A tryptophan sat at one edge of the binding site, on a helix, with acidic residues on either side of it in the chain. It belonged to our target, an Fe-S metabolism associated domain-containing protein, and facing it was a nanobody whose variants we can compare in turn. No experiment stands behind these structures or binding outcomes; all are predictions.

Here is the target: MAQAAFEELVEDFEFLDDWEDRYRLVIEEGKAMAPLDAALKVPATKVEGCASQVWLHVTPEDGVMQFEGESDAMIVNGLIAVLRKLYCGAALSEVVAIDARAEMARLGLNDHLSAQRSNGLRAMIERIRDVAAKSL

And here is the starting nanobody: EVQLVESGGGVVQPGGSLRLSCAASGFNFSGDFMSWVRQAPGKGPEWVSSIFPRGSFTMYADSVKGRFTISRDNSKNTLYLQMNSLRPEDTALYYCAKDEGMSRHFERSSQGTLVTVSS

Computed backbone of the complex, before any changes:
């Protein structure tokens, strides 16, 4: 079961027929996200395998997933914001169990993400799931 | 092979205007996001503007908003940047890119076109 914030986002996407409008909404989600503290943009938080620069500071607390992130690419910032809606606030066991591929597919953007963007998204998901699994 | 060829740069006084062009070939131009990026001497690349494949939406860095206009002509596979009210801090090498991510770490694959704004 996906987080309520993510389900609200899916409803917004279902209201939009055009893929460019959906893509624009992802960018707007990224603009609304708080920027990552510059002190946290370090090699330890950097996500490898992304064409753009991506940082994720993953900090589970009391068995619940929390993370912050930033990218120097607007669409990737948007994808981070979407992933925050999907994962933040979920129990770590739920994070490991969520089928992120299926949940992200509900946004209807799969055919419109380049291979580089799709690989970057996968890398971010793997980072979040790996931390959740190690913290159980 | 992807090719991007920029033109229209030059020397202009502050307050002046220039129109840059980017001729594209070797990929589906009308299906890709396009961006303008600039790099001032001794600085890293700076995202300037992006445009969606059909031209439905445009985005601008705060530093150029209201002064620069991005556009595209998909029938000619050409991207444009109209630069008005130019300032000395706009001095840079300008190049186009087919990356909708608008990353500051673009791998430059073209020569670019130099814009110099000086009194």
């Amino acid at each position: 079961m996906a987080q309520a914030a993510f389900e609200e986002l899916v409803e917004d996407f279902e209201f939009l027929d055009d893929w460019e409008d959906r893509y624009r909404l992802v960018i707007e989600e990224g603009k609304a996200m708080a920027p990552l503290d510059a002190a946290l943009k370090v090699p330890a938080t950097k996500v490898e395998g992304c064409a753009s620069q991506v940082w994720l500071h993953v900090t589970p607390e009391d068995g619940v997933m929390q993370f912050e992130g930033e990218s120097d690419a607007m669409i990737v910032n948007g994808l981070i914001a979407v992933l925050r809606k999907l994962y933040c606030g979920a129990a770590l066991s739920e994070v490991v169990a969520i089928d992120a591929r299926a949940e992200m597919a509900r946004l209807g953007l799969n055919d419109h993400l380049s291979a580089q963007r799709s690989n970057g998204l996968r890398a971010m998901i793997e980072r979040i799931r790996d931390v959740a699994a190690k913290s159980l | 092979e992807v090719q991007l060829v920029e033109s229209g740069g030059g020397v202009v006084q502050p307050g002046g205007s220039l129109r840059l062009s980017c001729a594209a070939s070797g990929f589906n131009f009308s299906g890709d996001f396009m961006s303008w990026v600039r790099q001032a001497p001794g600085k890293g690349p700076e995202w300037v503007s992006s445009i969606f494949p059909r031209g439905s939406f445009t985005m601008y860095a705060d530093s150029v908003k209201g002064r620069f206009t991005i556009s595209r002509d998909n029938s000619k596979n050409t991207l444009y940047l109209q630069m008005n009210s130019l300032r000395p801090e706009d001095t840079a090498l300008y190049y186009c890119a087919k990356d909708e991510g608008m990353s500051r770490h673009f791998e430059r694959s073209s020569q670019g076109t130099l814009v110099t704004v000086s009194s």

Every edit was made in the binder, on the best design so far, which I'll call the parent sequence.

We begin with F to L at position 57, where the phenylalanine lay against target R24. With this edit, the complex was predicted to form less readily. Leucine still reached R24, but binder F33 lost target W19, and binder H105 lost target Q53. A flat ring may have supported the arginine, and the surrounding interface, better than a branched chain.

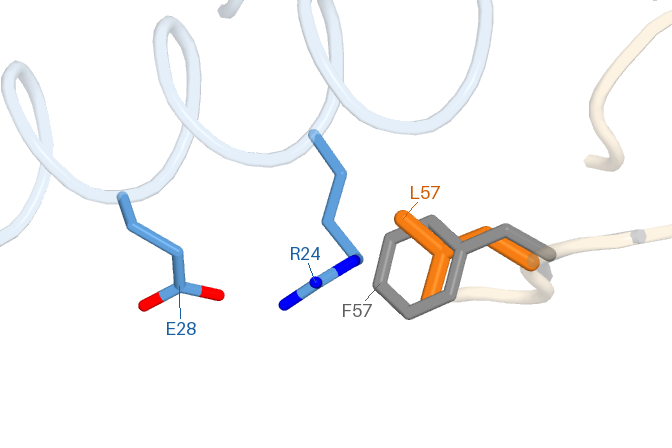
F to L at position 57 near target R24 and E28, with the old side chain gray, the new one orange and target residues blue. Each close-up shows one of several predicted models, with close polar atoms joined by dashes; the text follows the consensus of the predictions, so the two can differ.

The next design combined F to K at position 33 with F to M at position 57. The first ring had touched target W19 and Y23, the second R24. Predicted binding trailed far behind that of the parent sequence. The binder could not be placed reliably, and the blame could not be divided between the edits.

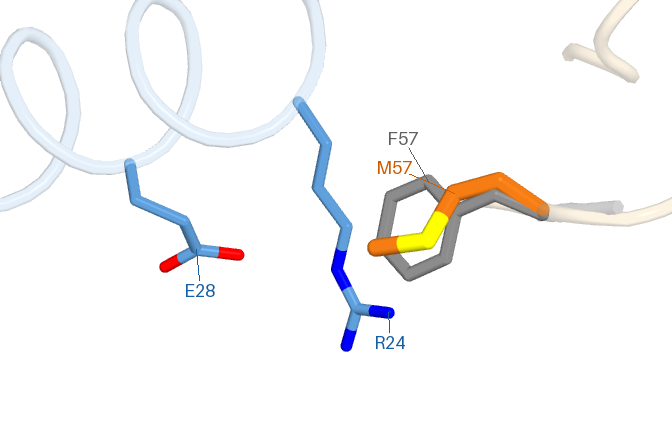
F to M at position 57, overlaid on the parent's pose, near target R24 and E28.

Then came F to I at position 33 alone, replacing the ring beside target W19 and Y23. Following this edit, the binder was expected to bind much less tightly. No trustworthy arrangement emerged, but since isoleucine is also nonpolar, oiliness alone was apparently insufficient here.

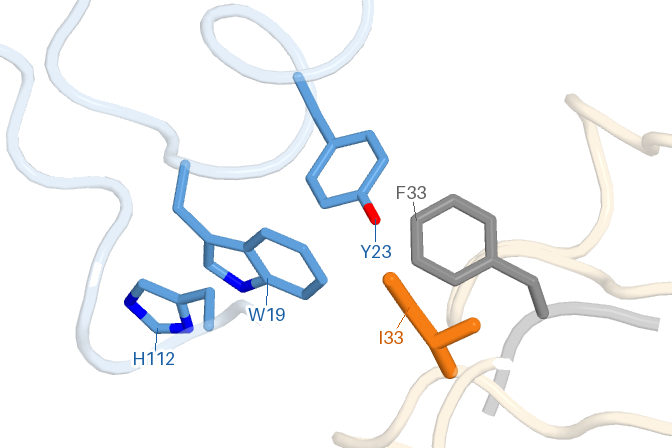
F to I at position 33, with target W19, Y23 and H112.

Now consider R to S at position 54. The arginine had formed salt bridges with target D18 and E20, and also met E20 through packing and a backbone hydrogen bond. In the calculations, the edit appeared to boost binding, and this design became the parent sequence. Serine kept the backbone bond and added its own hydrogen bond to E20, while the backbone of binder E100 gained one to target R117. Perhaps a short hydroxyl side chain cost less to hold in place than a long, flexible arginine.

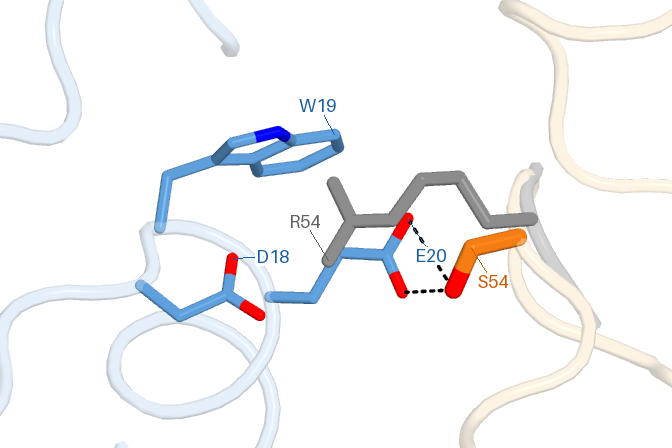
R to S at position 54, with target D18, W19 and E20.

On this background, F to L at position 57 again replaced the ring against target R24. The predicted effect on binding was detrimental. Leucine kept that contact, so the contacts alone did not explain the loss, though a preference for a broad aromatic face would fit both attempts.

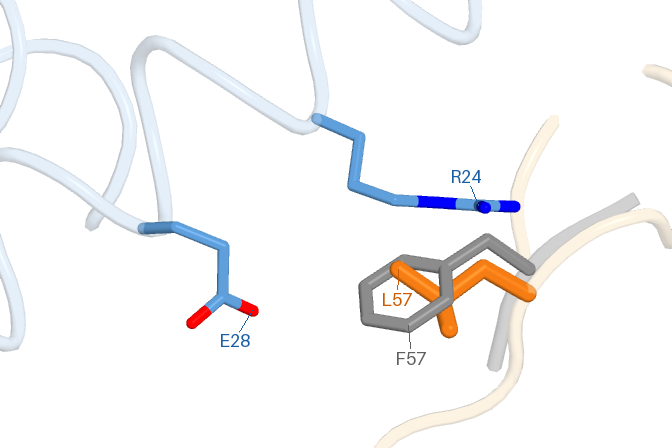
F to L at position 57, with target R24 and E28.

Another design paired F to L at position 33 with H to Y at position 105. The phenylalanine had rested on target W19 and Y23, and the histidine had touched and hydrogen-bonded to target Q53 and D72. Given both edits, the binder was predicted to bind far worse. Its position on the target was uncertain, and either the missing ring or the bulkier tyrosine could have been responsible.

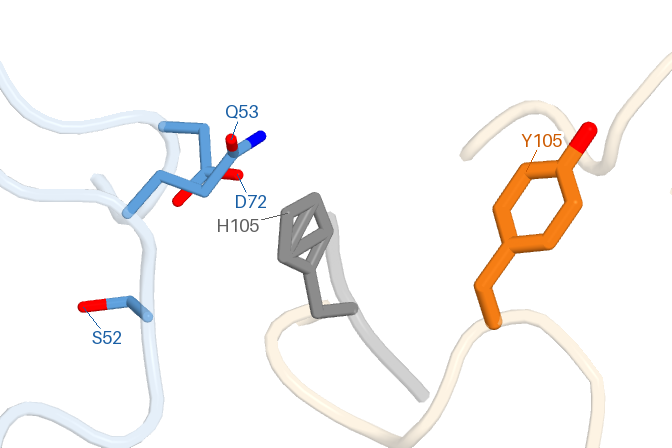
H to Y at position 105, overlaid on the parent's pose, near target S52, Q53 and D72.

What about P to R at position 53, where proline sat against target W19? The complex was predicted to form far less readily, and there was no dependable structure to inspect. Proline restricts the backbone, so arginine may have loosened the loop while adding bulk beside the tryptophan.

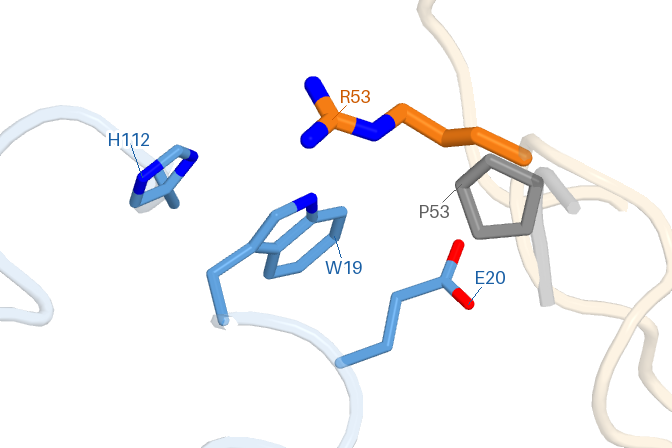
P to R at position 53, with target W19, E20 and H112.

Across the site, E to D at position 100 shortened an acidic side chain by one carbon. The glutamate had leaned on target S114, hydrogen-bonding to its side chain and backbone, while its own backbone bonded to target R117. Computed binding surpassed that of the parent sequence, and the edit was carried forward. Aspartate kept a hydrogen bond to S114 and made a salt bridge with R117, although binder W47 lost target M74 and binder R104 lost a backbone bond to target D72. The shorter chain probably placed its charge better.

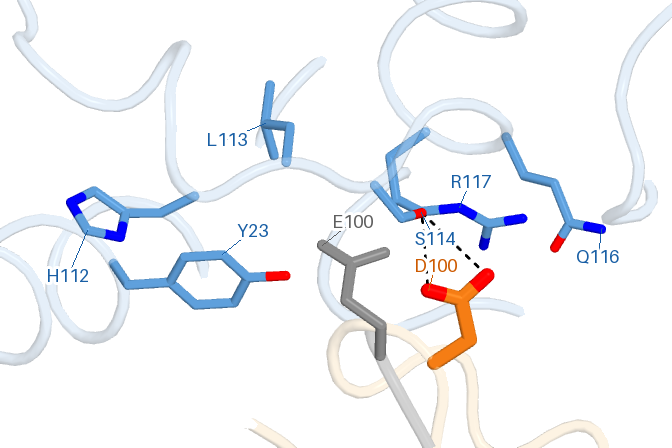
E to D at position 100, with target residues including Y23, S114 and R117.

Next, S to R at position 56 came together with R to L at position 104. The serine had hydrogen-bonded to target E20, and the arginine had lain against target M74. Following these edits, the binder was expected to bind more tightly, and both entered the parent sequence. The new R56 made salt bridges with target D18 and D21, whereas L104 only grazed target D72. Binder F57 also gained contact with target E20 and D21, and binder H105 a hydrogen bond to D72. Matching a positive charge to the acidic patch is a plausible explanation, but neither edit was tested alone.

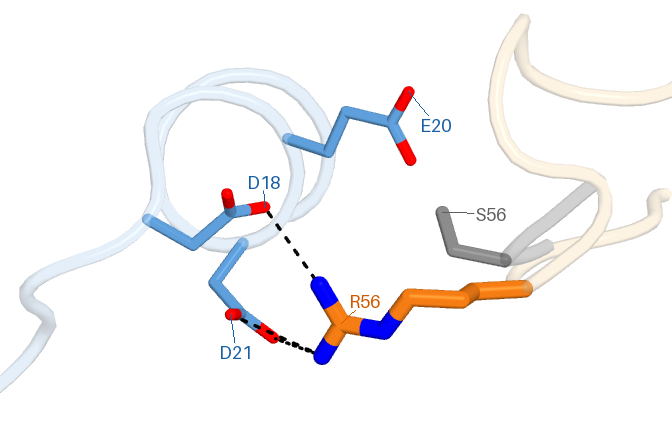
S to R at position 56, with target D18, E20 and D21.

The following design joined F to M at position 52 with F to I at position 57. The first ring had covered target E20, Y23 and R24, and the second E20, D21 and R24. In the calculations, the pair appeared to compromise binding. Both replacements kept those partners. Binder M59 lost target M74, while binder D99 gained a salt bridge with target R117, and binder D100 a backbone bond to Y23. The rings may simply have fitted the helix more closely, though their separate contributions remained unknown.

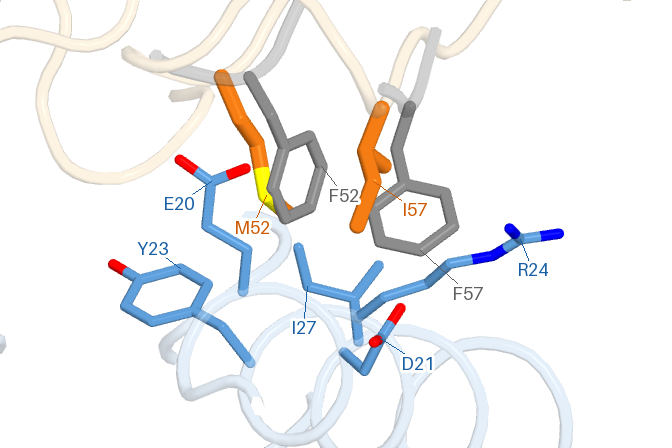
F to M at position 52 and F to I at position 57, with target E20, D21, Y23, R24 and I27.

With P to S at position 53, a small polar residue replaced the proline against target W19. The predicted effect was strongly detrimental. Serine hydrogen-bonded to target E20 through both backbone and side chain, but left W19. The new bonds apparently could not make up for proline's shape and stiffness.

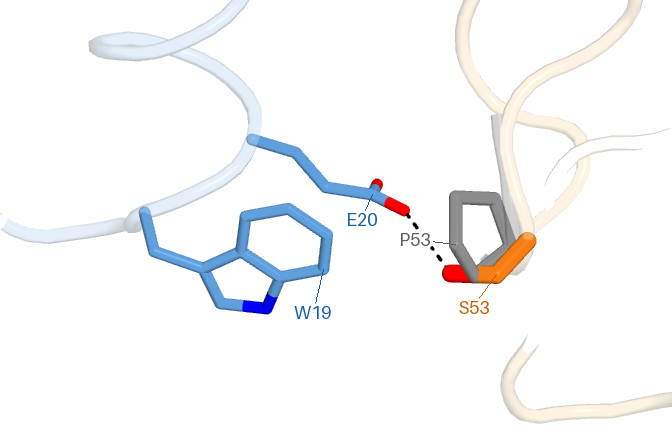
P to S at position 53, with target W19 and E20.

F to I at position 33 was then tried on the current parent sequence, where the ring still met target W19 and Y23. Given this edit, the binder was predicted to bind worse. Isoleucine retained only Y23, and the binder shifted. Its D99 gained bonds to target Y23 and R117, its D100 traded target S114 for the backbone of M74, and its M102 came away from target I27 and M74. The ring thus seemed to help seat the binder as a whole.

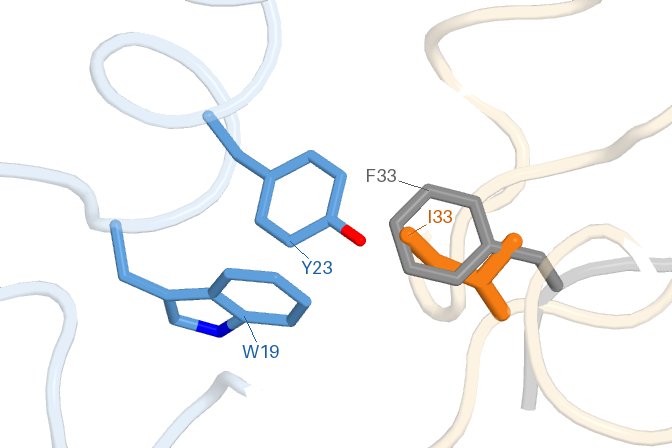
F to I at position 33, with target W19 and Y23.

Take P to K at position 53, again at the proline touching target W19. The complex was predicted to form much less readily. Yet lysine still touched W19, and its backbone bonded to target E20. Contact with the tryptophan was evidently not enough, and loss of proline's hold on the loop would fit all three replacements.

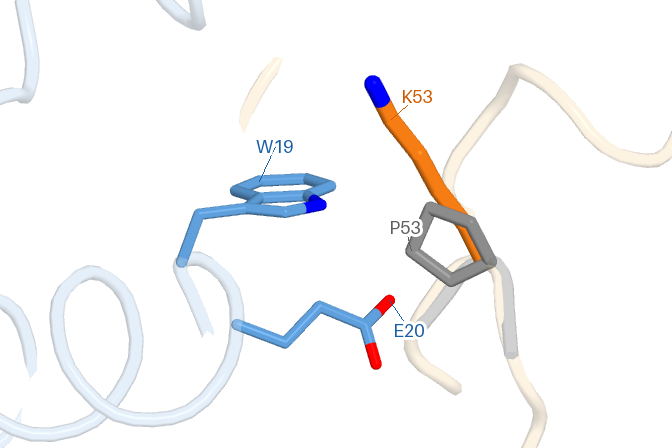
P to K at position 53, with target W19 and E20.

Another design carried only F to L at position 33, opposite target W19 and Y23. Its modelled binding fell far short of the parent sequence's. Leucine merely brushed Y23, and binder M59 lost target M74, although binder D99 gained a salt bridge with target R117. Leucine probably lacked the reach and flat surface to span both aromatic residues.

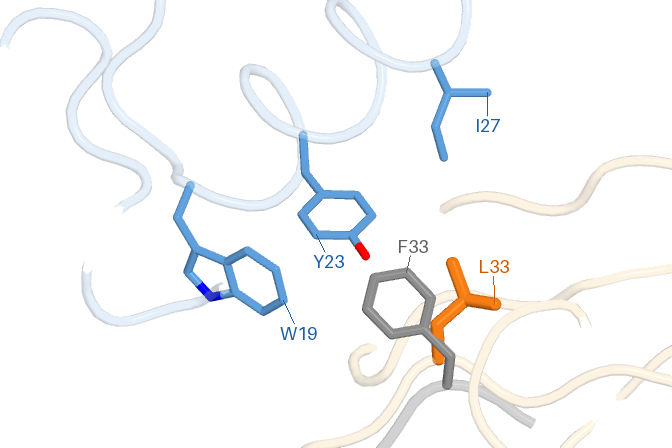
F to L at position 33, with target W19, Y23 and I27.

F to K at position 33, by itself, put a charged chain where the ring had met target W19 and Y23. Following this edit, the binder was expected to bind far less tightly. The modelling settled on no convincing complex. Presumably lysine both gave up the aromatic packing and brought charge into a sheltered spot.

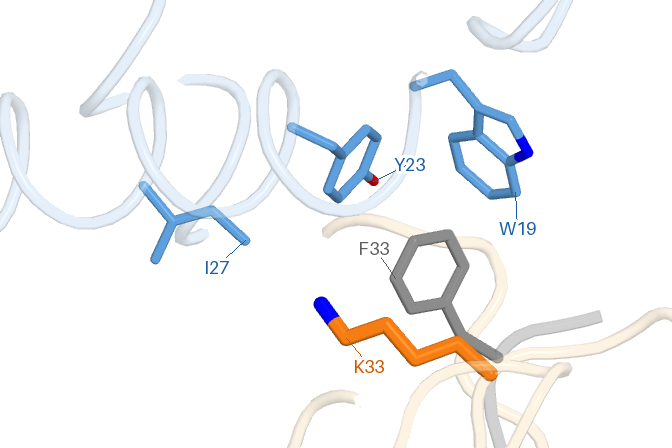
F to K at position 33, with target W19, Y23 and I27.

Now take D to S at position 100, where aspartate had a hydrogen bond to target S114 and a salt bridge with R117. In the calculations, this edit appeared to weaken binding. Serine made only glancing contact with target Y23, S114 and R117. Binder L104 gained a backbone bond to target D72, but that seemingly did not offset the missing charge.

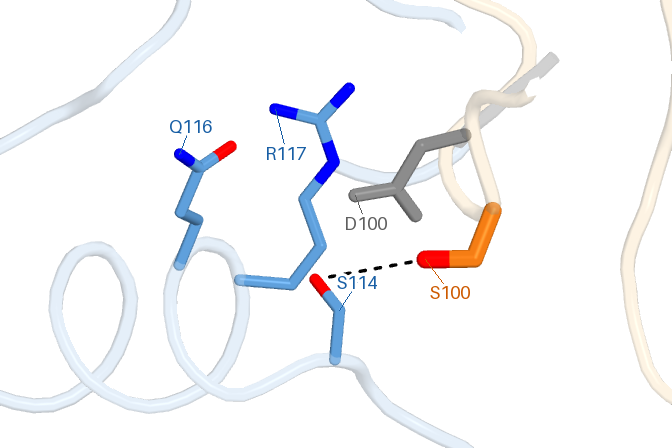
D to S at position 100, with target S114, Q116 and R117.

The best design overall therefore carried R to S at position 54, S to R at position 56, E to D at position 100 and R to L at position 104. It was predicted to bind far better than the starting nanobody, and its interface was modelled with confidence.

Here is its sequence: EVQLVESGGGVVQPGGSLRLSCAASGFNFSGDFMSWVRQAPGKGPEWVSSIFPSGRFTMYADSVKGRFTISRDNSKNTLYLQMNSLRPEDTALYYCAKDDGMSLHFERSSQGTLVTVSS

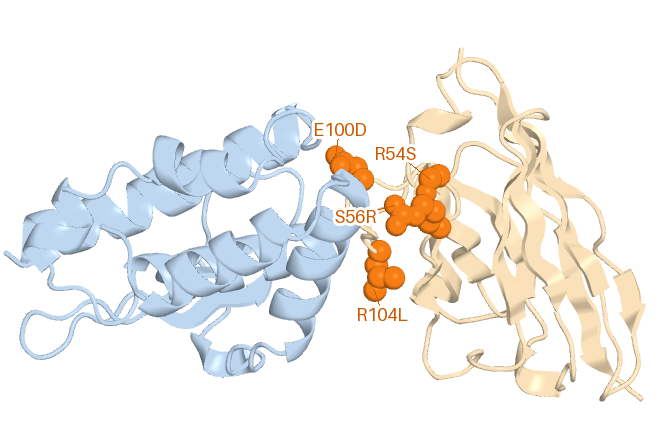
The whole final complex, with the target pale blue, the binder pale orange and side chains that differ from the start as orange spheres.

So what did this target want from a binder? Against target W19 and Y23, the predictions favored phenylalanine at binder position 33, with proline at 53 also meeting W19. Along the same helix, around target E20 and R24, they favored aromatic rings at 57 and, less certainly, at 52. For the target's polar residues, they favored a small hydrogen-bond donor at 54 facing E20, a short acid at 100 facing S114 and R117, and arginine at 56 facing D18 and D21, at least alongside leucine at 104. Binder W47, M59 and M102 covered the nonpolar patch around target M74, and binder H105 met target D72, though none was tested alone.

The edits to avoid, by these predictions, were trading the rings for aliphatic or charged chains, replacing the proline, and removing the charge at 100. Several such designs kept their partners or gained hydrogen bonds and still ranked lower, which suggests that a side chain's shape mattered as much as which residues it touched.